Engineer: How does a small helical protein grip a surface where greasy side chains lie among charged ones? It has to cover the hydrocarbon without stranding a charge away from water. Our target is fungal nuclear transport factor 2, and our design is an 84-residue minibinder.

The target is: MDEAGYEKIARLFVDFYFKTFDENRVALGTLYRDDSMLTFEDKKVGGTAAIIDKLQNLPFQQVVHRMATLDSQPAHLGEGSILVLVTGELQVDGQEKPLSFTQSFQLKPEGDSFYVFNDIFRIVYPAS

The starting binder is: GPETPAERRLRRRLLRYAVVLAQTEFNYLLAREQAGATSDALEAAIRDNAEFLKYRSEGASVEEVDRRIDSLSATLDRFLASLR

The predicted pose of the binder on its target:
Amino acid sequence: MDEAGYEKIARLFVDFYFKTFDENRVALGTLYRDDSMLTFEDKKVGGTAAIIDKLQNLPFQQVVHRMATLDSQPAHLGEGSILVLVTGELQVDGQEKPLSFTQSFQLKPEGDSFYVFNDIFRIVYPAS
Amino acid sequence: GPETPAERRLRRRLLRYAVVLAQTEFNYLLAREQAGATSDALEAAIRDNAEFLKYRSEGASVEEVDRRIDSLSATLDRFLASLR
Repeated sequence: MDEAGYEKIARLFVDFYFKTFDENRVALGTLYRDDSMLTFEDKKVGGTAAIIDKLQNLPFQQVVHRMATLDSQPAHLGEGSILVLVTGELQVDGQEKPLSFTQSFQLKPEGDSFYVFNDIFRIVYPAS
Repeated sequence: GPETPAERRLRRRLLRYAVVLAQTEFNYLLAREQAGATSDALEAAIRDNAEFLKYRSEGASVEEVDRRIDSLSATLDRFLASLR
């Protein structure tokens, strides 16, 4: 995979991830495996079933992700893993003010596809 | 009232169907990006199944849902095989 390839994959992945999250988050189960780990704020959850359960039990009924920045780089050139960093905003349940967030993914190759090996999500607050 | 066993079977199949549809779409998008290849047949299949899941699956039988899962998976497999 050339240098431009991992950037294109990261963008395609993030667009797909947030679209699927906002439309039907249970379907994100296709992107996680038994060795996946999600850190959501300060909580760590491992494996597909637990990760999807965490996402479904978030205190959001409706959410819209709006991406502000996307960065990516190789995580491991020999393996082909990709590190992805996103910043943006969440529009939650019609609330007037959106929540700022950051999220990082480590995408690991699997056959002709990728899955999320690591996922770290944090709501971002202004420094006091 | 409480969910019948038949209703539970359909609900679980529809969840699996949603996962398979998402997997198919993601794998197609990756193949299109990496190989530059497209398939009108697969794009149509993804679109038709997304519409079915969203608007028409409520009254479906488990057998129909299973047939759709199998057909969609086979269509993706044929497309991916054609790229080798």

Analyst: Every structure here, and every verdict on whether binding rises, falls or holds, is computed rather than measured. The binder meets the target through its first helix. Each round mutates the template, meaning the best binder so far, and is judged against it.

Engineer: If we make Glu25Gln in that helix, do we lose affinity?

Analyst: Yes, predicted affinity falls. Glu25 rests against the target's Phe16 and forms a salt bridge with its Lys19. Neutral glutamine loses the bridge and only grazes Phe16, which probably explains the drop. The binder's Leu30 also loses contact with target Leu12.

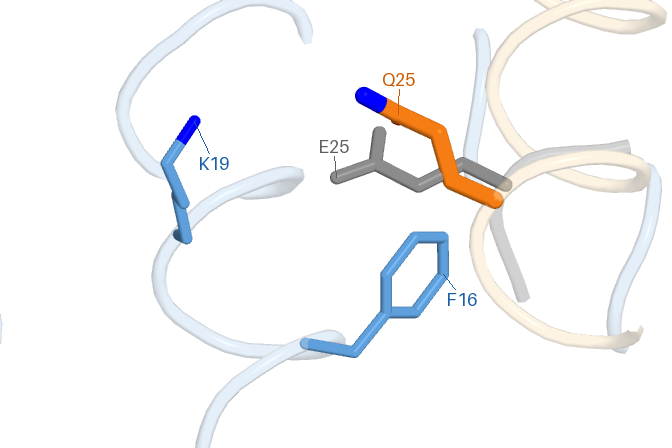
Glu25Gln beside target Phe16 and Lys19, with the old side chain gray, the new one orange and target residues blue. Each close-up shows one of several predicted models, with close polar atoms joined by dashes; the text goes by what most predictions agree on, which may be fewer bonds.

Engineer: Does Phe26Glu strengthen or weaken the complex?

Analyst: It weakens the predicted complex greatly. Phe26 nestles among the target's Leu12, Phe13, Phe16 and Leu31. The variant cannot be placed reliably, but burying a carboxylate in that oily cluster would likely be costly.

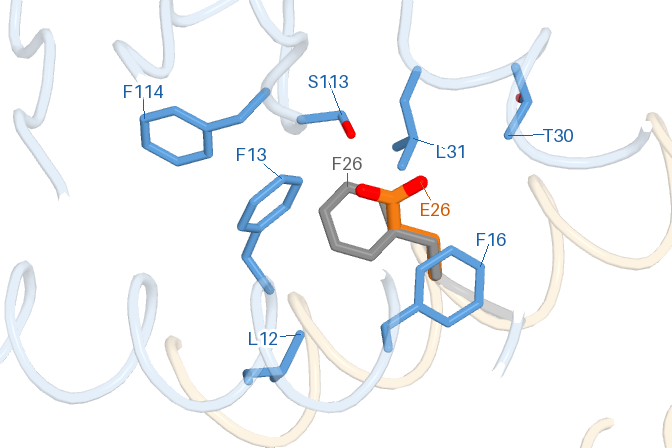
Phe26Glu overlaid on the template's pose, near target Leu12, Phe13, Phe16 and Leu31.

Engineer: In the model, does Ala18Asn tighten or loosen the complex?

Analyst: Neither; the modelled binding is about the same, so alanine stays. Ala18 skims the target's Asn24 and Ala27, while asparagine hydrogen-bonds to Asn24. That bond may merely replace one with water.

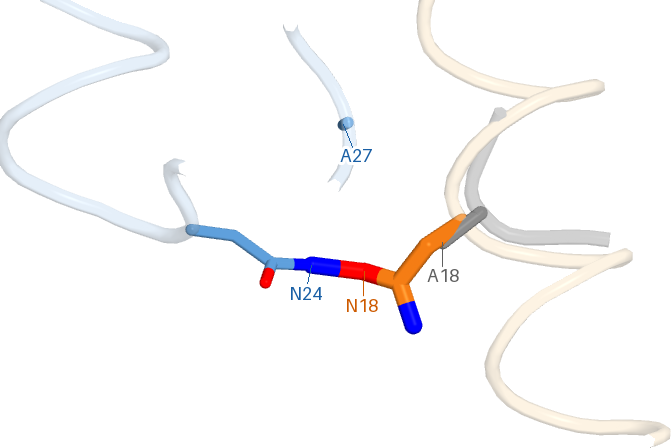
Ala18Asn beside target Asn24 and Ala27.

Engineer: Is Glu33Lys a poorer binder than the template?

Analyst: Yes, it is predicted to be far poorer. Glu33 lies against the target's Lys8 and Leu12, pairing its charge with Lys8. No dependable pose emerges for the variant, plausibly because the two lysines repel.

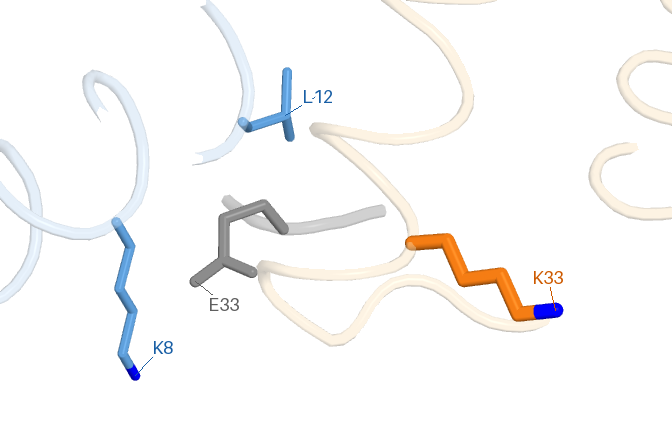
Glu33Lys overlaid on the template's pose, near target Lys8 and Leu12.

Engineer: Does Glu25Gln+Glu33Ile cost us affinity?

Analyst: Yes, computed affinity falls steeply, and the binding geometry becomes uncertain. The acidic partners of target Lys19 and Lys8 are both gone. Glu25Gln alone does less harm, suggesting that Glu33Ile adds to the damage.

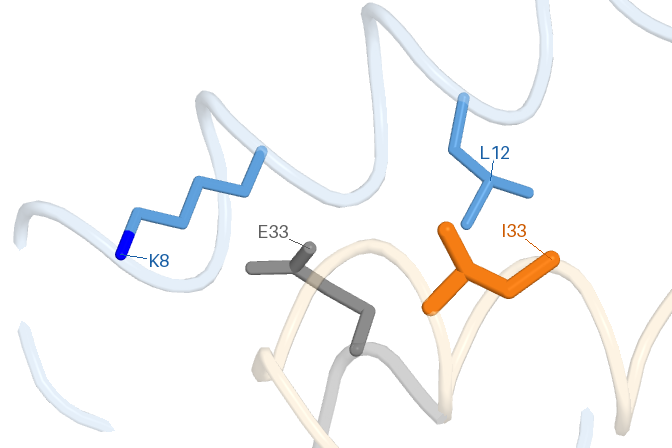
Glu33Ile overlaid on the template's pose, near target Lys8 and Leu12.

Engineer: Is the complex stronger or weaker with Ala18Ile?

Analyst: Neither, by prediction, and the template stands. Isoleucine settles against the target's Asn24 and Ala27, which alanine hardly reaches. Extra contact here, whether polar or greasy, seems to buy little.

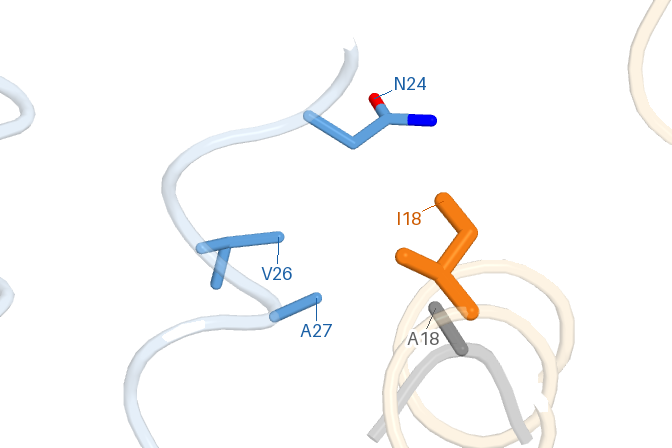
Ala18Ile beside target Asn24, Val26 and Ala27.

Engineer: Does Glu25Phe tighten or loosen the modelled complex?

Analyst: It loosens it severely. A ring might seem a good neighbor for target Phe16, but it cannot replace the salt bridge to Lys19, and no trustworthy pose results. Its bulk may be why it fares worse than glutamine.

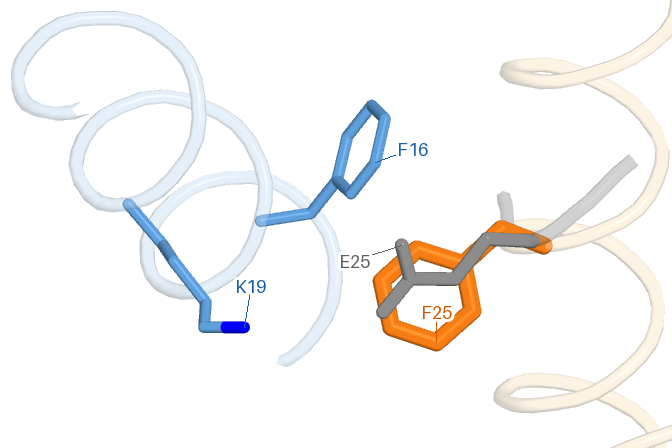
Glu25Phe beside target Phe16 and Lys19.

Engineer: Does Leu14Phe+Glu25Gln give a poorer binder?

Analyst: Yes, a poorer one in the predictions. Binder position 14 makes no lasting target contact with either side chain. Gln25 keeps the packing against target Phe16 this time, which points to the missing Lys19 salt bridge as the likely cost.

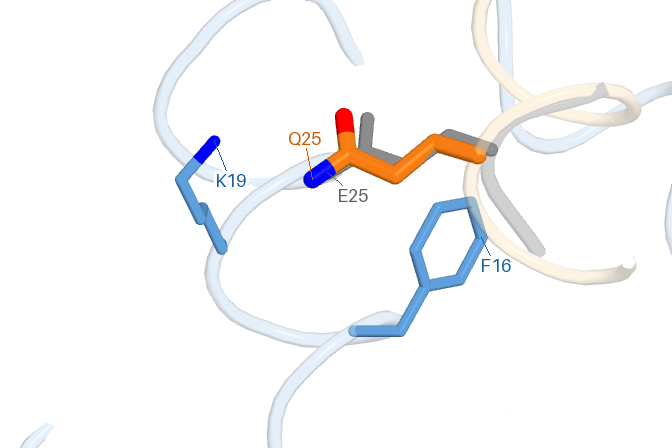
Glu25Gln in the double mutant, beside target Phe16 and Lys19.

Engineer: If we make Gln23Lys+Ala35Lys, do we lose affinity?

Analyst: No, we gain predicted affinity, and this becomes the template. Position 23 just brushes target Thr30 before and after. Lys35 comes within reach of target Asp112, whereas alanine has no regular partner, and the binder's Ala22 now rests on target Ala27. Attraction to Asp112 may help, but neither mutation is tested alone.

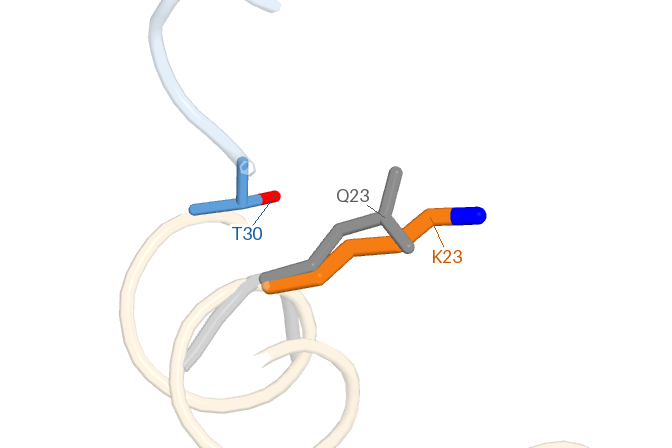
Gln23Lys beside target Thr30.

Engineer: Does Leu30Thr strengthen or weaken the complex?

Analyst: It weakens it sharply in the model, leaving the pose unresolved. Leu30 fits against the target's helical Leu12 and its strand residues Ser113 and Phe114. Threonine is probably too short and polar for that space.

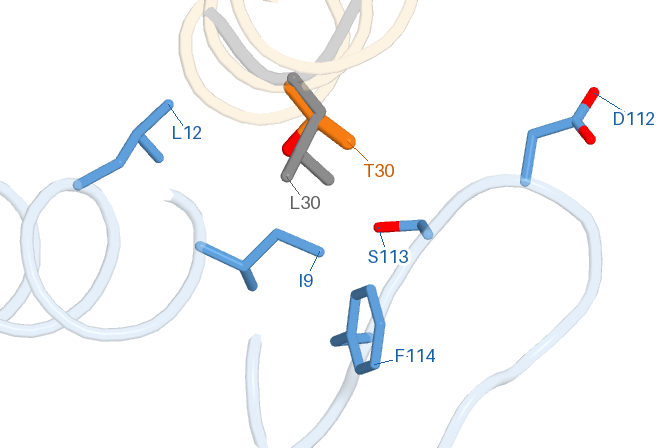
Leu30Thr overlaid on the template's pose, near target Leu12, Ser113 and Phe114.

Engineer: Is the modelled complex tighter or looser with Ala22Leu?

Analyst: Much looser, with no reliable placement. The small methyl of Ala22 already meets target Ala27, so leucine probably has no room.

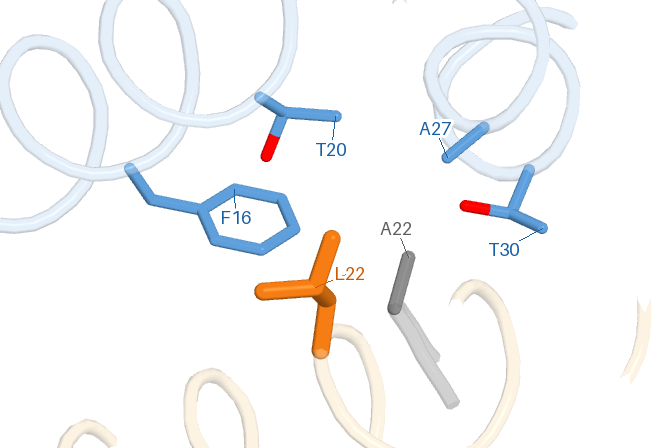
Ala22Leu beside target Phe16, Thr20, Ala27 and Thr30.

Engineer: Is Asn27Thr a poorer binder than the template?

Analyst: Yes, it is expected to be far poorer. Asn27 hydrogen-bonds to target Ser113, which the shorter threonine scarcely reaches, and new packing of binder Lys23 against target Thr30 does not compensate. The lost bond may contribute, as may threonine's branched side chain, which suits helices poorly.

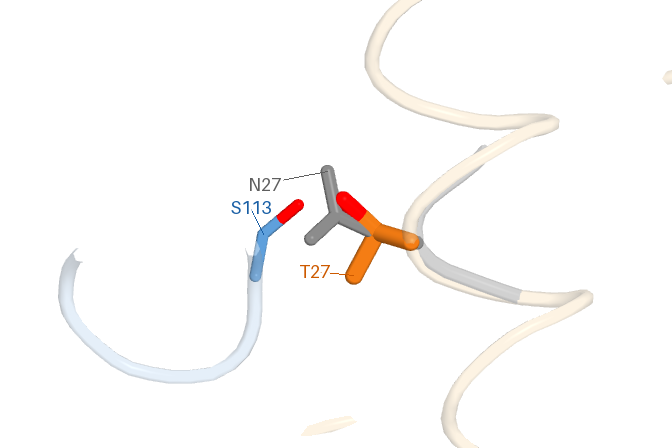
Asn27Thr beside target Ser113.

Engineer: Do we give up affinity with Leu30Gly?

Analyst: Yes, predicted affinity drops heavily, and no clear pose remains. Glycine offers no side chain to the target's Leu12, Ser113 and Phe114, and its flexibility may also unsettle the binder's helix.

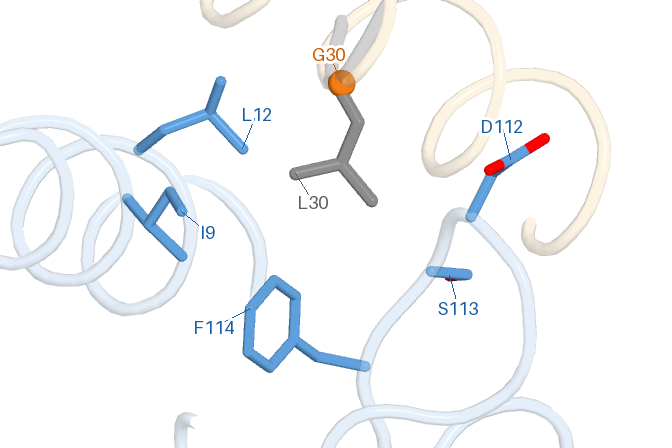
Leu30Gly overlaid on the template's pose, near target Leu12, Ser113 and Phe114.

Engineer: Does Leu30Tyr make the complex stronger or weaker?

Analyst: Far weaker by computation, again with uncertain geometry. Tyrosine probably overfills the space that leucine occupies. Since smaller replacements also fare badly, fit appears to matter more than sheer bulk.

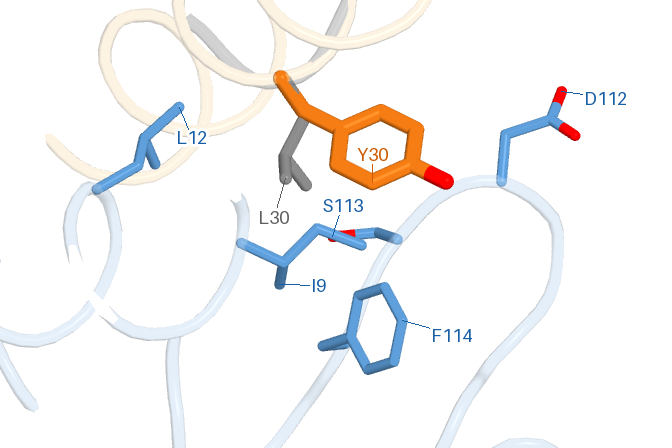
Leu30Tyr overlaid on the template's pose, near target Leu12, Ser113 and Phe114.

Engineer: In the model, does Asp40Pro tighten or loosen the complex?

Analyst: It tightens the modelled complex and joins the template. Position 40, in the binder's second helix, has no persistent target contact before or after, so contacts do not explain the gain. Proline might stiffen the nearby backbone.

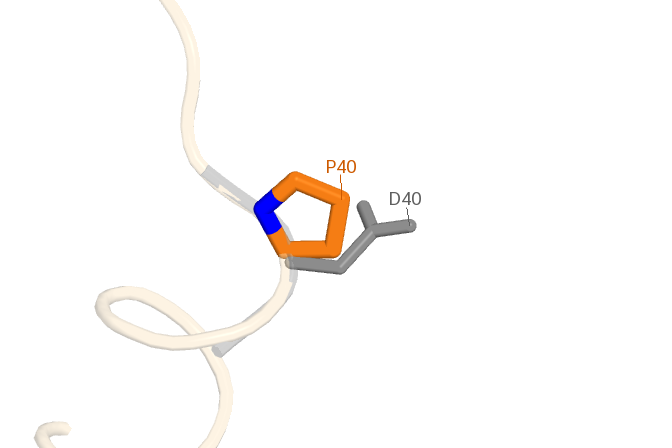
Asp40Pro, with no target residue close enough to draw.

Engineer: Does Glu33Gln bind more poorly than the template?

Analyst: Yes, far more poorly in the predictions, with no settled pose. In this template Glu33 lies against target Lys8 and Leu12 without a definite salt bridge. Still, glutamine is nearly the same shape, so the negative charge seems to matter.

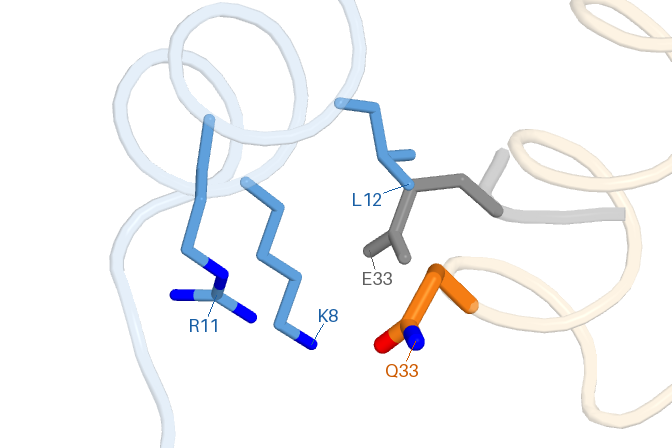
Glu33Gln beside target Lys8, Arg11 and Leu12.

Engineer: If we make Phe26Glu+Leu29Asn, do we lose affinity?

Analyst: Yes, the predicted loss is large, and the binder's placement is unclear. Polar groups replace both the ring in the target's hydrophobic cluster and a leucine covering target Leu12. Phe26Glu is very damaging alone on the earlier template, so the share due to Leu29Asn is unknown.

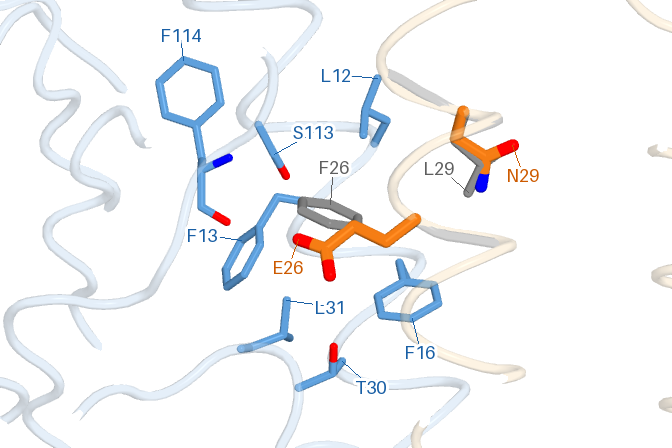
Phe26Glu+Leu29Asn overlaid on the template's pose, near target Leu12, Phe13, Phe16 and Leu31.

Engineer: Does Leu15Asn strengthen or weaken the complex?

Analyst: It strengthens the predicted complex and is kept. Both side chains reach from the first helix to lie against target Val26, while the hydrogen bond from binder Asn27 to target Ser113 disappears. These contacts do not account for the gain, and they suggest that Asn27Thr costs more than just that bond.

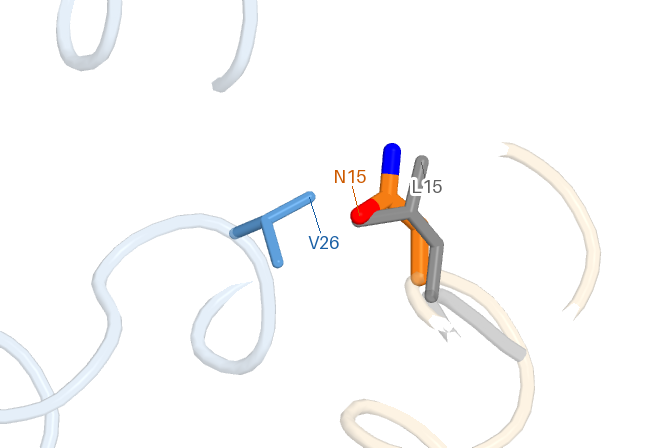
Leu15Asn beside target Val26.

Engineer: Which design is best overall?

Analyst: The one carrying Leu15Asn+Gln23Lys+Ala35Lys+Asp40Pro. It is predicted to bind far better than the start, with a confidently modelled interface in which binder Glu33 and Lys35 form salt bridges to target Lys8 and Asp112, respectively.

Its sequence is: GPETPAERRLRRRLNRYAVVLAKTEFNYLLAREQKGATSPALEAAIRDNAEFLKYRSEGASVEEVDRRIDSLSATLDRFLASLR

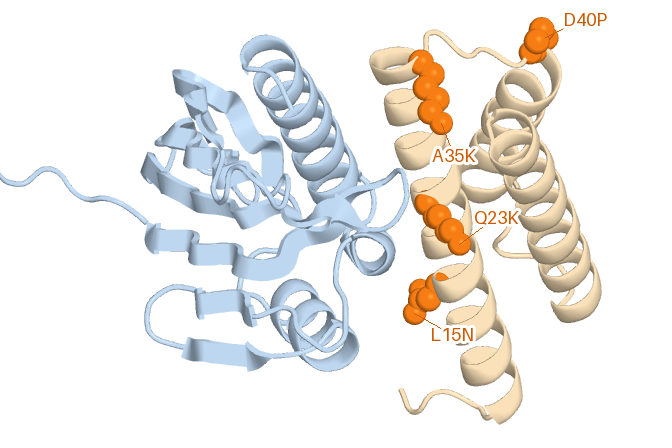
The whole final complex, with the target pale blue, the binder pale orange and side chains that differ from the start as orange spheres.

Engineer: So what does this target want from a binder?

Analyst: The predictions favor a helix with a closely fitted hydrophobic center. Binder Phe26 sits among target Leu12, Phe13, Phe16 and Leu31, binder Leu30 meets target Leu12, Ser113 and Phe114, and a small Ala22 faces target Ala27. The binder's Val19, Leu29 and Gln34 extend the packing, though none is tested alone.

Around that center, they favor a negative Glu33 opposite target Lys8, and asparagine at binder positions 15 and 27. Glutamate outranks the replacements tried at 25, although it is not among the final design's main contacts. Lys23 and Lys35 are favored as a pair, Pro40 helps away from the interface, and position 18 tolerates both substitutions tried. The predictions argue against an acid at 26, bulk at 22, a much smaller or larger side chain at 30, and removing the charge at 25 or 33.